A tryptophan is the most distinctive residue of this site on KdpE, the KDP operon transcriptional regulatory protein of Acinetobacter. It lies on a mostly helical surface where aliphatic side chains mingle with glutamates. The binder was a nanobody of 117 residues. All structures and changes in binding described here came from computation, not measurement.

Target sequence: MPEQNVSTSSMTNVLIIDDETQIRKFLDIALRAQGYKTLLAENGQKGLEILALHGADLVILDLGLPDLDGAEVLAELRVWSHVPVIVLSVRSREEEKVKLLDAGAQ

Starting nanobody: QVQLVESGGGLVQPGGSLRLSCAASRSLSDAVYAGWYRQAPGKERESVASHFETLRPFYADSVKGRFTISRDNAKNTVYLQMNSLKPEDTAVYYCTTKRPGASDASWGQGTQVTVSS

The predicted pose of the binder on its target:
Amino acid sequence: MPEQNVSTSSMTNVLIIDDETQIRKFLDIALRAQGYKTLLAENGQKGLEILALHGADLVILDLGLPDLDGAEVLAELRVWSHVPVIVLSVRSREEEKVKLLDAGAQ
Amino acid sequence: QVQLVESGGGLVQPGGSLRLSCAASRSLSDAVYAGWYRQAPGKERESVASHFETLRPFYADSVKGRFTISRDNAKNTVYLQMNSLKPEDTAVYYCTTKRPGASDASWGQGTQVTVSS
Repeated sequence: MPEQNVSTSSMTNVLIIDDETQIRKFLDIALRAQGYKTLLAENGQKGLEILALHGADLVILDLGLPDLDGAEVLAELRVWSHVPVIVLSVRSREEEKVKLLDAGAQ
Repeated sequence: QVQLVESGGGLVQPGGSLRLSCAASRSLSDAVYAGWYRQAPGKERESVASHFETLRPFYADSVKGRFTISRDNAKNTVYLQMNSLKPEDTAVYYCTTKRPGASDASWGQGTQVTVSS
């Protein structure tokens, strides 16, 4: 069904919140190739607006955002959303494992 | 389903003020997000002001210091106070809100603001 009409099957929607253009592009391309639909935000404010307006099934969140601490983004969205969040970090693997476990809890 | 109706738009001279109102058909006391967007002819819709529950309001750089978002839960109304209006503020202004558990945000039909001498 090439028509994008409302009767089409819904696809998993992934919101990517990251200020680095190359990372956003890479994740966008990789996720769409796997059949996901993506929404892109270059900062925390835009990410929260997109999540509030359009929703998402998963959020990929970089903590190094230019406008907000990533923890502030998490705290705000948890007021009104239970969406799973995967936190991206350039930190050690141990921190990545801890954040992935927390994403499962959220 | 929440219905939103904007009002308060109109023609105003540069330097003037307008207050836009967005009346909601249901209580806004539990809304987690309220925002104003605008769309000028030939341009994409852009965020003008937004307010999340735990954060102070956000404003577009082009309106910061001139516009203020607020709401009155007793009247189920979201406001946008617009001061020091400029011709580039000319657009259709839309309000939007999101309630907990709603699948999508609600949008109004828009109100025209025209800033011209």

Residues are numbered sequentially along each chain, without an antibody numbering scheme. In the starting model, the binder's CDR2 lay against target L48, E76, V79 and W80, while framework Y37 and S47 joined CDR2 S50 in hydrogen bonding to target E49. Parts of CDR1, CDR3 and the framework gathered around target A52 and L53. Each candidate carried one new mutation in the binder and was compared with the incumbent, the best design up to that point.

## Candidate 1: L55→P

Carrying L55→P, the binder was predicted to be greatly impaired in binding relative to the incumbent. This CDR2 leucine had rested against target E76, and the mutant could not be placed with confidence. Proline restricts the backbone and lacks an amide hydrogen, so it may have distorted the loop as well as shortening the side chain.

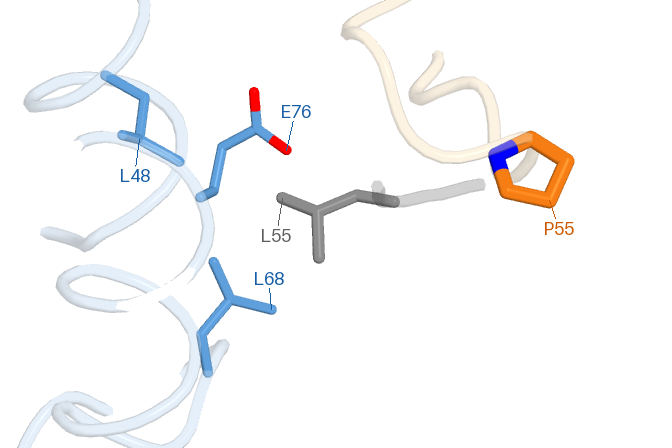
L55→P overlaid on the incumbent's pose near target L48, L68 and E76, with the old side chain gray, the new one orange and target residues blue. Dashes in these pictures mark polar contacts in a single prediction; only those that persist from model to model count as bonds in the text.

## Candidate 2: Y33→V

Against the target, Y33→V made for a worse predicted binder. The CDR1 tyrosine had covered target A52 and L53. No reliable complex emerged with valine, which was perhaps too short to replace the ring.

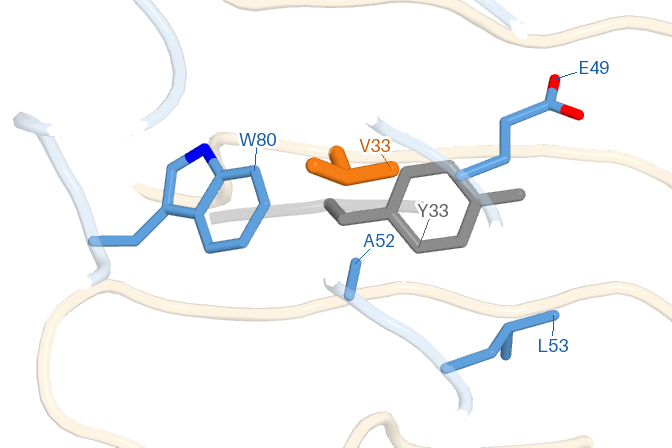
Y33→V beside target E49, A52, L53 and W80.

## Candidate 3: K98→W

With K98→W, the complex was expected to be less stable. The CDR3 lysine had lain against target A52 and hydrogen bonded to its backbone. The mutant's placement was uncertain, but a rigid indole might fit poorly where a slender, flexible chain had been.

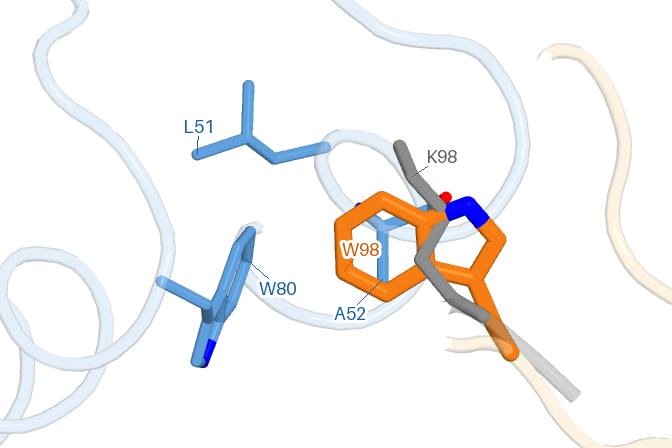
K98→W near target L51, A52 and W80.

## Candidate 4: F52→W

Carrying F52→W, the binder was essentially unchanged in predicted binding. The CDR2 phenylalanine had touched target L48, E49, E76 and W80. Tryptophan kept the first three and exchanged W80 for A52, while binder Y37 lost its hydrogen bond to target E49. A larger aromatic ring seemed to fit without net benefit, and the incumbent stayed.

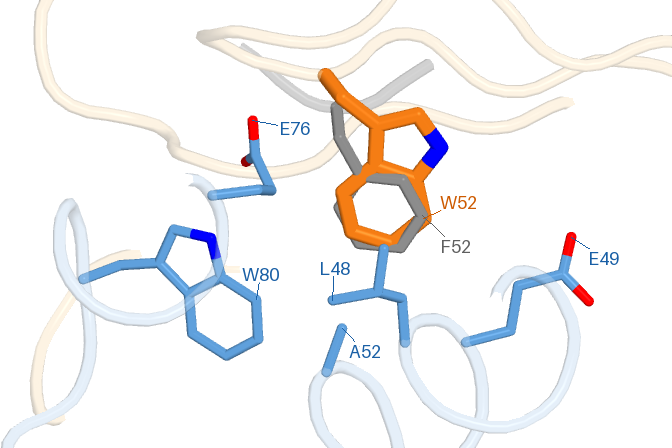
F52→W among target L48, E49, A52, E76 and W80.

## Candidate 5: T54→I

T54→I made for a binder computed to be about as good as the incumbent, and was not kept. In CDR2, threonine had hydrogen bonded to target E76 through both side chain and backbone. Isoleucine preserved the backbone bond and packed against target A75, E76 and V79. The added nonpolar contact may have offset the missing hydroxyl.

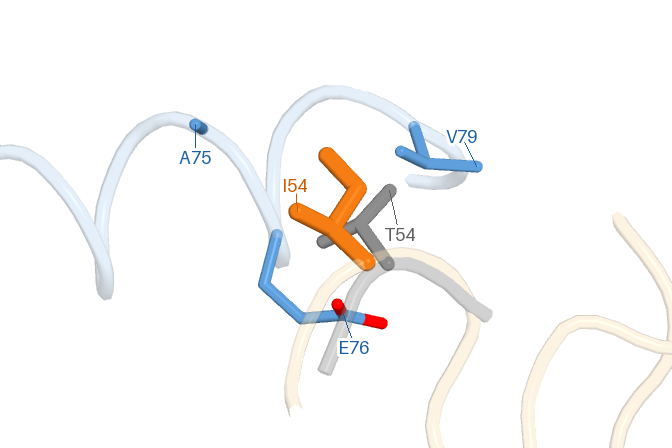
T54→I next to target A75, E76 and V79.

## Candidate 6: F52→D

Once the binder acquired F52→D, the complex was predicted to be far less stable, and no trustworthy pose was found. Aspartate removed the ring and would have brought negative charge close to target E49 and E76. Either effect could have contributed.

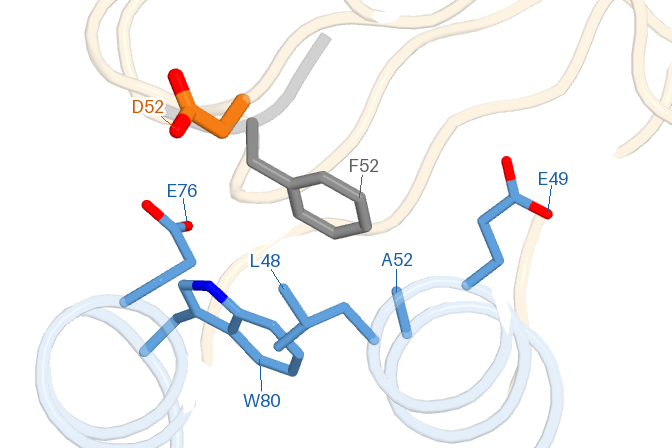
F52→D superimposed on the incumbent's pose, with target L48, E49, A52, E76 and W80.

## Candidate 7: L55→I

With L55→I, modelled binding was about the same, so leucine remained. Isoleucine touched target L68 and E72 instead of E76. The two isomers share their size and hydrophobicity, which apparently mattered more than the exact contact partner.

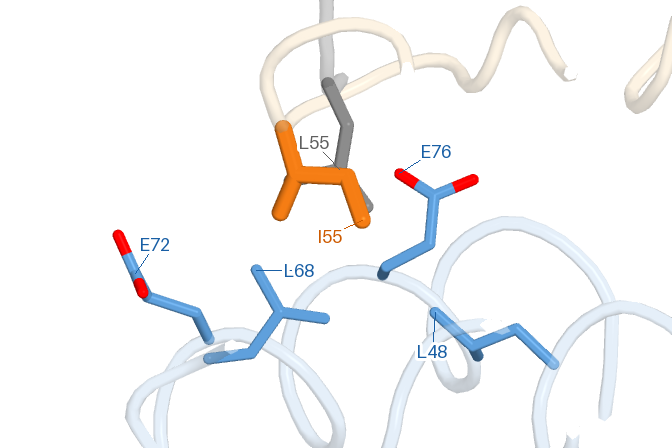
L55→I near target L48, L68, E72 and E76.

## Candidate 8: L55→D

L55→D made for a much worse predicted binder, with no dependable placement on the target. A carboxylate here would have faced target E76 and offered little to the nearby leucines. Charge repulsion and lost nonpolar surface were both plausible causes.

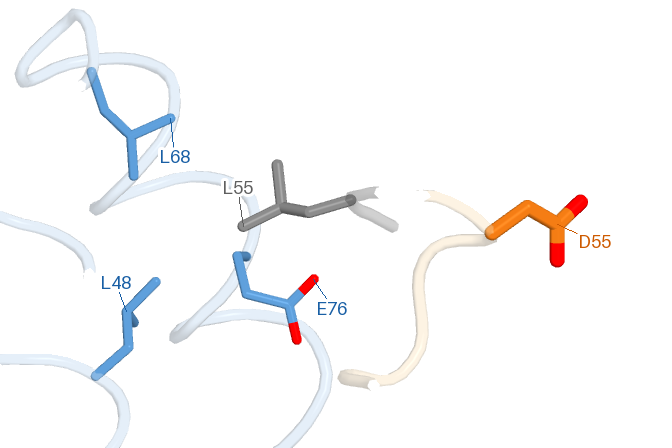
L55→D overlaid on the incumbent's pose beside target L48, L68 and E76.

## Candidate 9: F52→S

On acquiring F52→S, the binder was expected to form a far less stable complex. Its pose was again unresolved. Because serine is uncharged, repulsion was not needed to explain a large loss here. Removing the ring appeared sufficient, consistent with the tolerance of tryptophan.

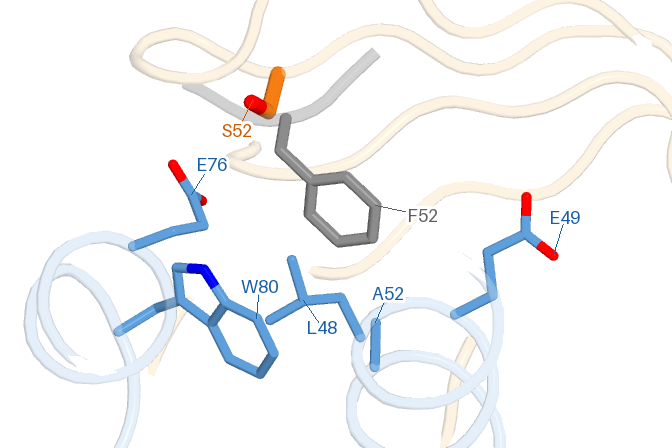
F52→S laid onto the incumbent's pose among target L48, E49, A52, E76 and W80.

## Candidate 10: L55→G

Carrying L55→G, the binder was impaired in predicted binding, though less severely than with proline or aspartate. No convincing complex was obtained. Glycine left no side chain to meet target E76 and may also have loosened CDR2.

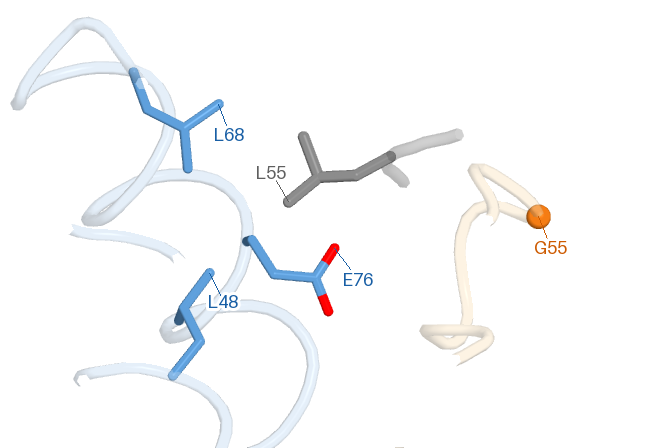
L55→G superimposed on the incumbent's pose near target L48, L68 and E76.

## Candidate 11: V32→I

Against the target, V32→I made for an effectively unchanged binder in the predictions. Both side chains touched target W80 from CDR1. Elsewhere, binder S50 gained a hydrogen bond to target Q45 while some packing was lost. The extra carbon brought no evident advantage, and valine was retained.

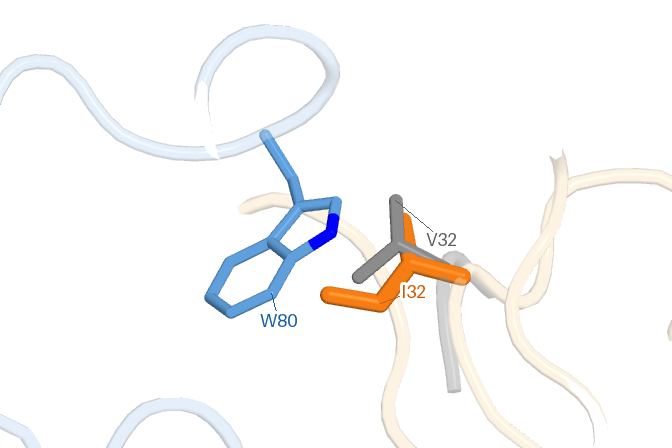
V32→I beside target W80.

## Candidate 12: L55→W

With L55→W, the modelled complex was much less stable, and the binder's position was in doubt. Tryptophan was probably too bulky for the space by target L68 and E76. Together, the mutations at this position suggested a need for a medium-sized aliphatic side chain.

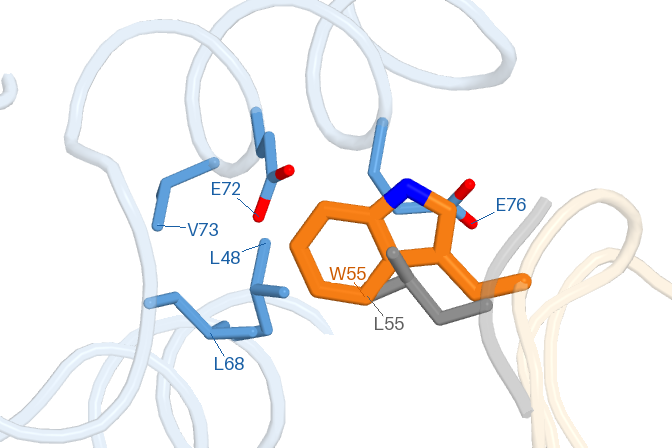
L55→W with target L48, L68, E72, V73 and E76.

## Candidate 13: K98→I

Carrying K98→I, the binder was computed to bind less well. Isoleucine still touched target A52 but could not hydrogen bond to its backbone, and binder Y33 lost its own contact with A52. As tryptophan had also fared worse, lysine's flexible reach or charged tip seemed more useful here than hydrophobic bulk.

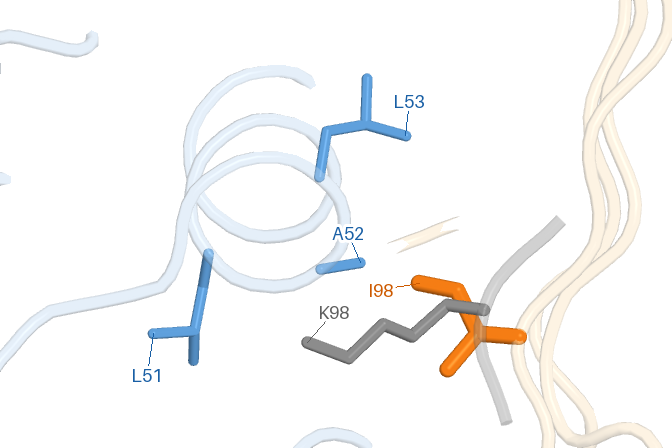
K98→I near target L51, A52 and L53.

## Candidate 14: D104→V

D104→V made for a better predicted binder, which became the incumbent. The CDR3 aspartate had only grazed target L53, whereas valine packed against both L53 and H54. Binder A105 gained a hydrogen bond between its backbone and that of target A52. Binder K98 gave up its bond to A52 and reached target W80, so that bond alone was unlikely to explain the preference for lysine. Replacing a charge with a nonpolar group probably let the loop settle against the target leucine.

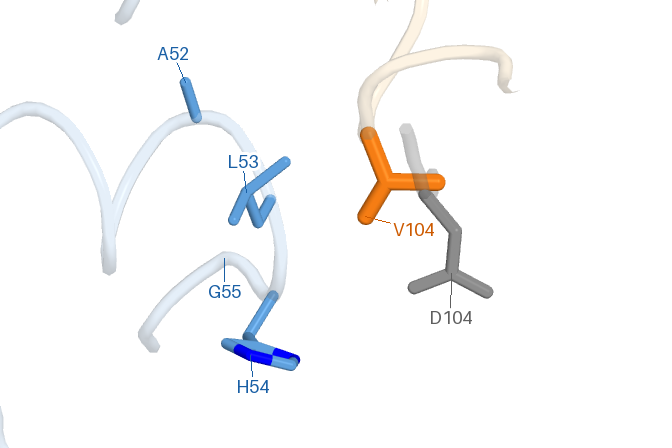
D104→V alongside target A52, L53, H54 and G55.

## Candidate 15: E53→I

Once the binder also acquired E53→I, the complex was expected to be far more stable, and this candidate took over as incumbent. The CDR2 glutamate had touched target V79 and made a backbone hydrogen bond to target E76. Isoleucine kept only the V79 contact, while binder S50 gained a hydrogen bond to target Q45 and binder T54 packed against E76. These shifts hardly accounted for so large a gain. Removing a negative charge near E76 was a possible explanation.

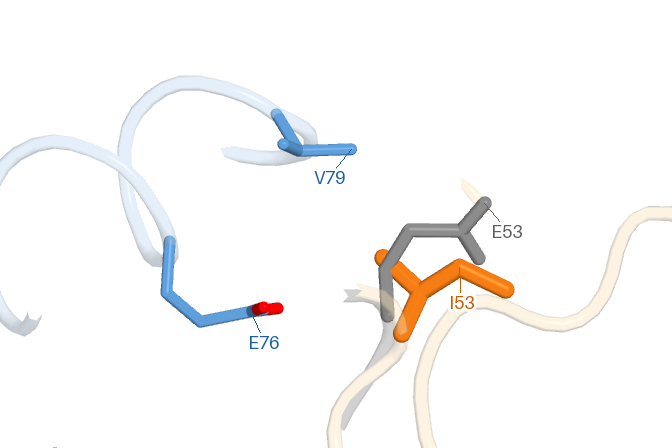
E53→I beside target E76 and V79.

## Candidate 16: Y33→K

Carrying Y33→K, the binder was severely impaired in predicted binding and could not be positioned reliably. In this incumbent, the tyrosine only brushed target E49, A52 and L53, so its contacts did not explain the size of the loss. Since neither valine nor lysine could stand in for it, the ring may have supported the binder's own interface structure.

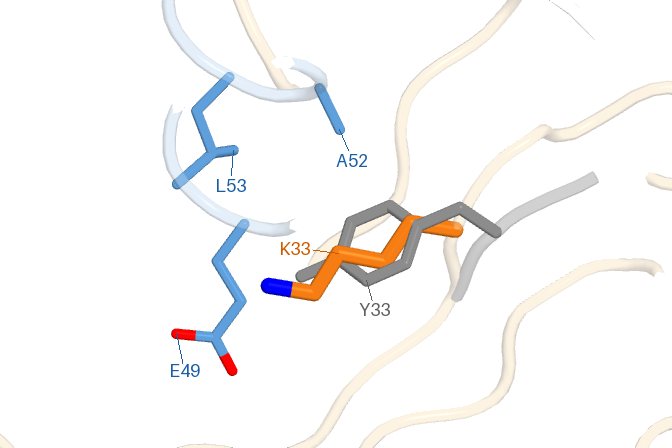
Y33→K near target E49, A52 and L53.

## Candidate 17: P100→L

Against the target, P100→L made for a better binder in the model, and it was carried forward. The CDR3 proline had scarcely reached target W80, but leucine packed against it. The longer nonpolar side chain probably covered more of the indole. Binder I53 lost its contact with target V79, hinting that its benefit did not depend on that packing.

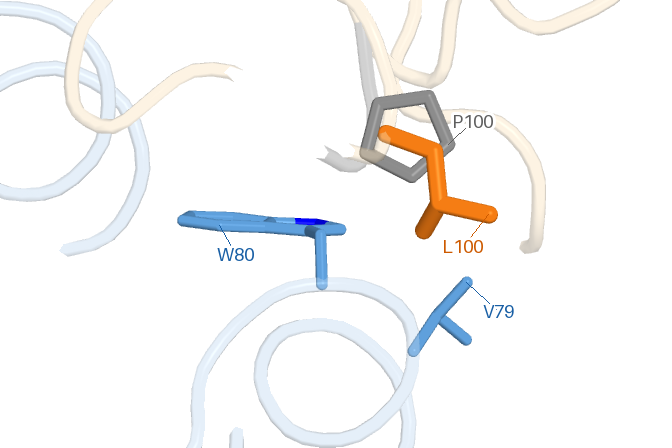
P100→L next to target V79 and W80.

## Candidate 18: S50→I

With S50→I, the complex was predicted to be far less stable. The CDR2 serine had hydrogen bonded to target Q45 and E49, which isoleucine hardly touched. Binder S47 also lost its bond to E49, and binder F52 its packing on target E49 and A52. New contacts elsewhere did not compensate, probably because a bulky nonpolar group had disrupted a cluster of hydrogen bonds.

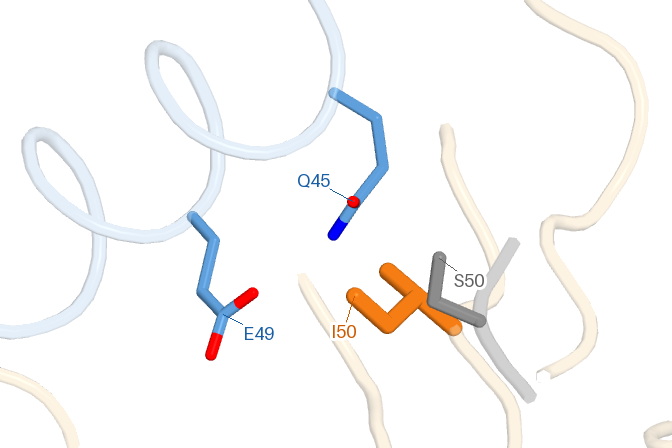
S50→I beside target Q45 and E49.

## What the target wanted

The best design combined E53→I, P100→L and D104→V. It was predicted to bind far better than the starting nanobody, with a confidently modelled interface.

Final nanobody: QVQLVESGGGLVQPGGSLRLSCAASRSLSDAVYAGWYRQAPGKERESVASHFITLRPFYADSVKGRFTISRDNAKNTVYLQMNSLKPEDTAVYYCTTKRLGASVASWGQGTQVTVSS

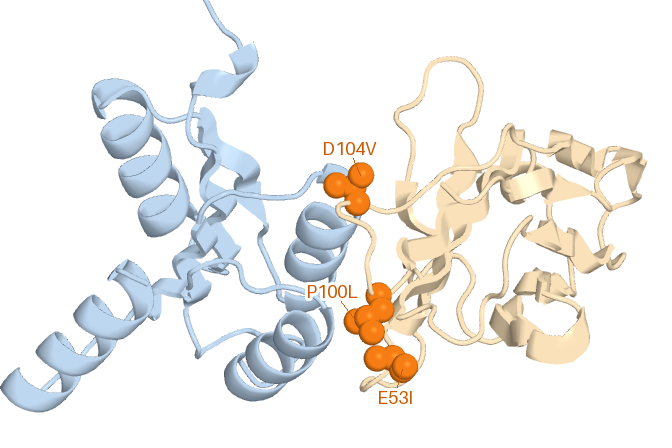
The whole final complex, with the target pale blue, the binder pale orange and the side chains that differ from the start as orange spheres.

The predictions favored a polar cluster surrounded by nonpolar packing. Target E49 took hydrogen bonds from binder Y37, S47 and S50, and the small hydroxyl side chain at 50 also served target Q45. Binder position 52 called for an aromatic ring between target L48, E76 and W80, and position 55 for leucine or isoleucine. Tyrosine at 33 and lysine at 98 were preferred to the replacements tried, whereas positions 32 and 54 tolerated isoleucine.

The predicted gains came from aliphatic side chains at binder positions that had made little use of their own: valine at 104 against target L53 and H54, leucine at 100 against target W80, and isoleucine replacing the acid at 53 near target E76. Hydrophobicity was not favored everywhere, however. The predictions argued against nonpolar bulk at binder positions 50 and 98, against acidic residues in CDR2 near the target's glutamates, against removing the rings at 33 and 52, and against proline, glycine or an oversized side chain at 55.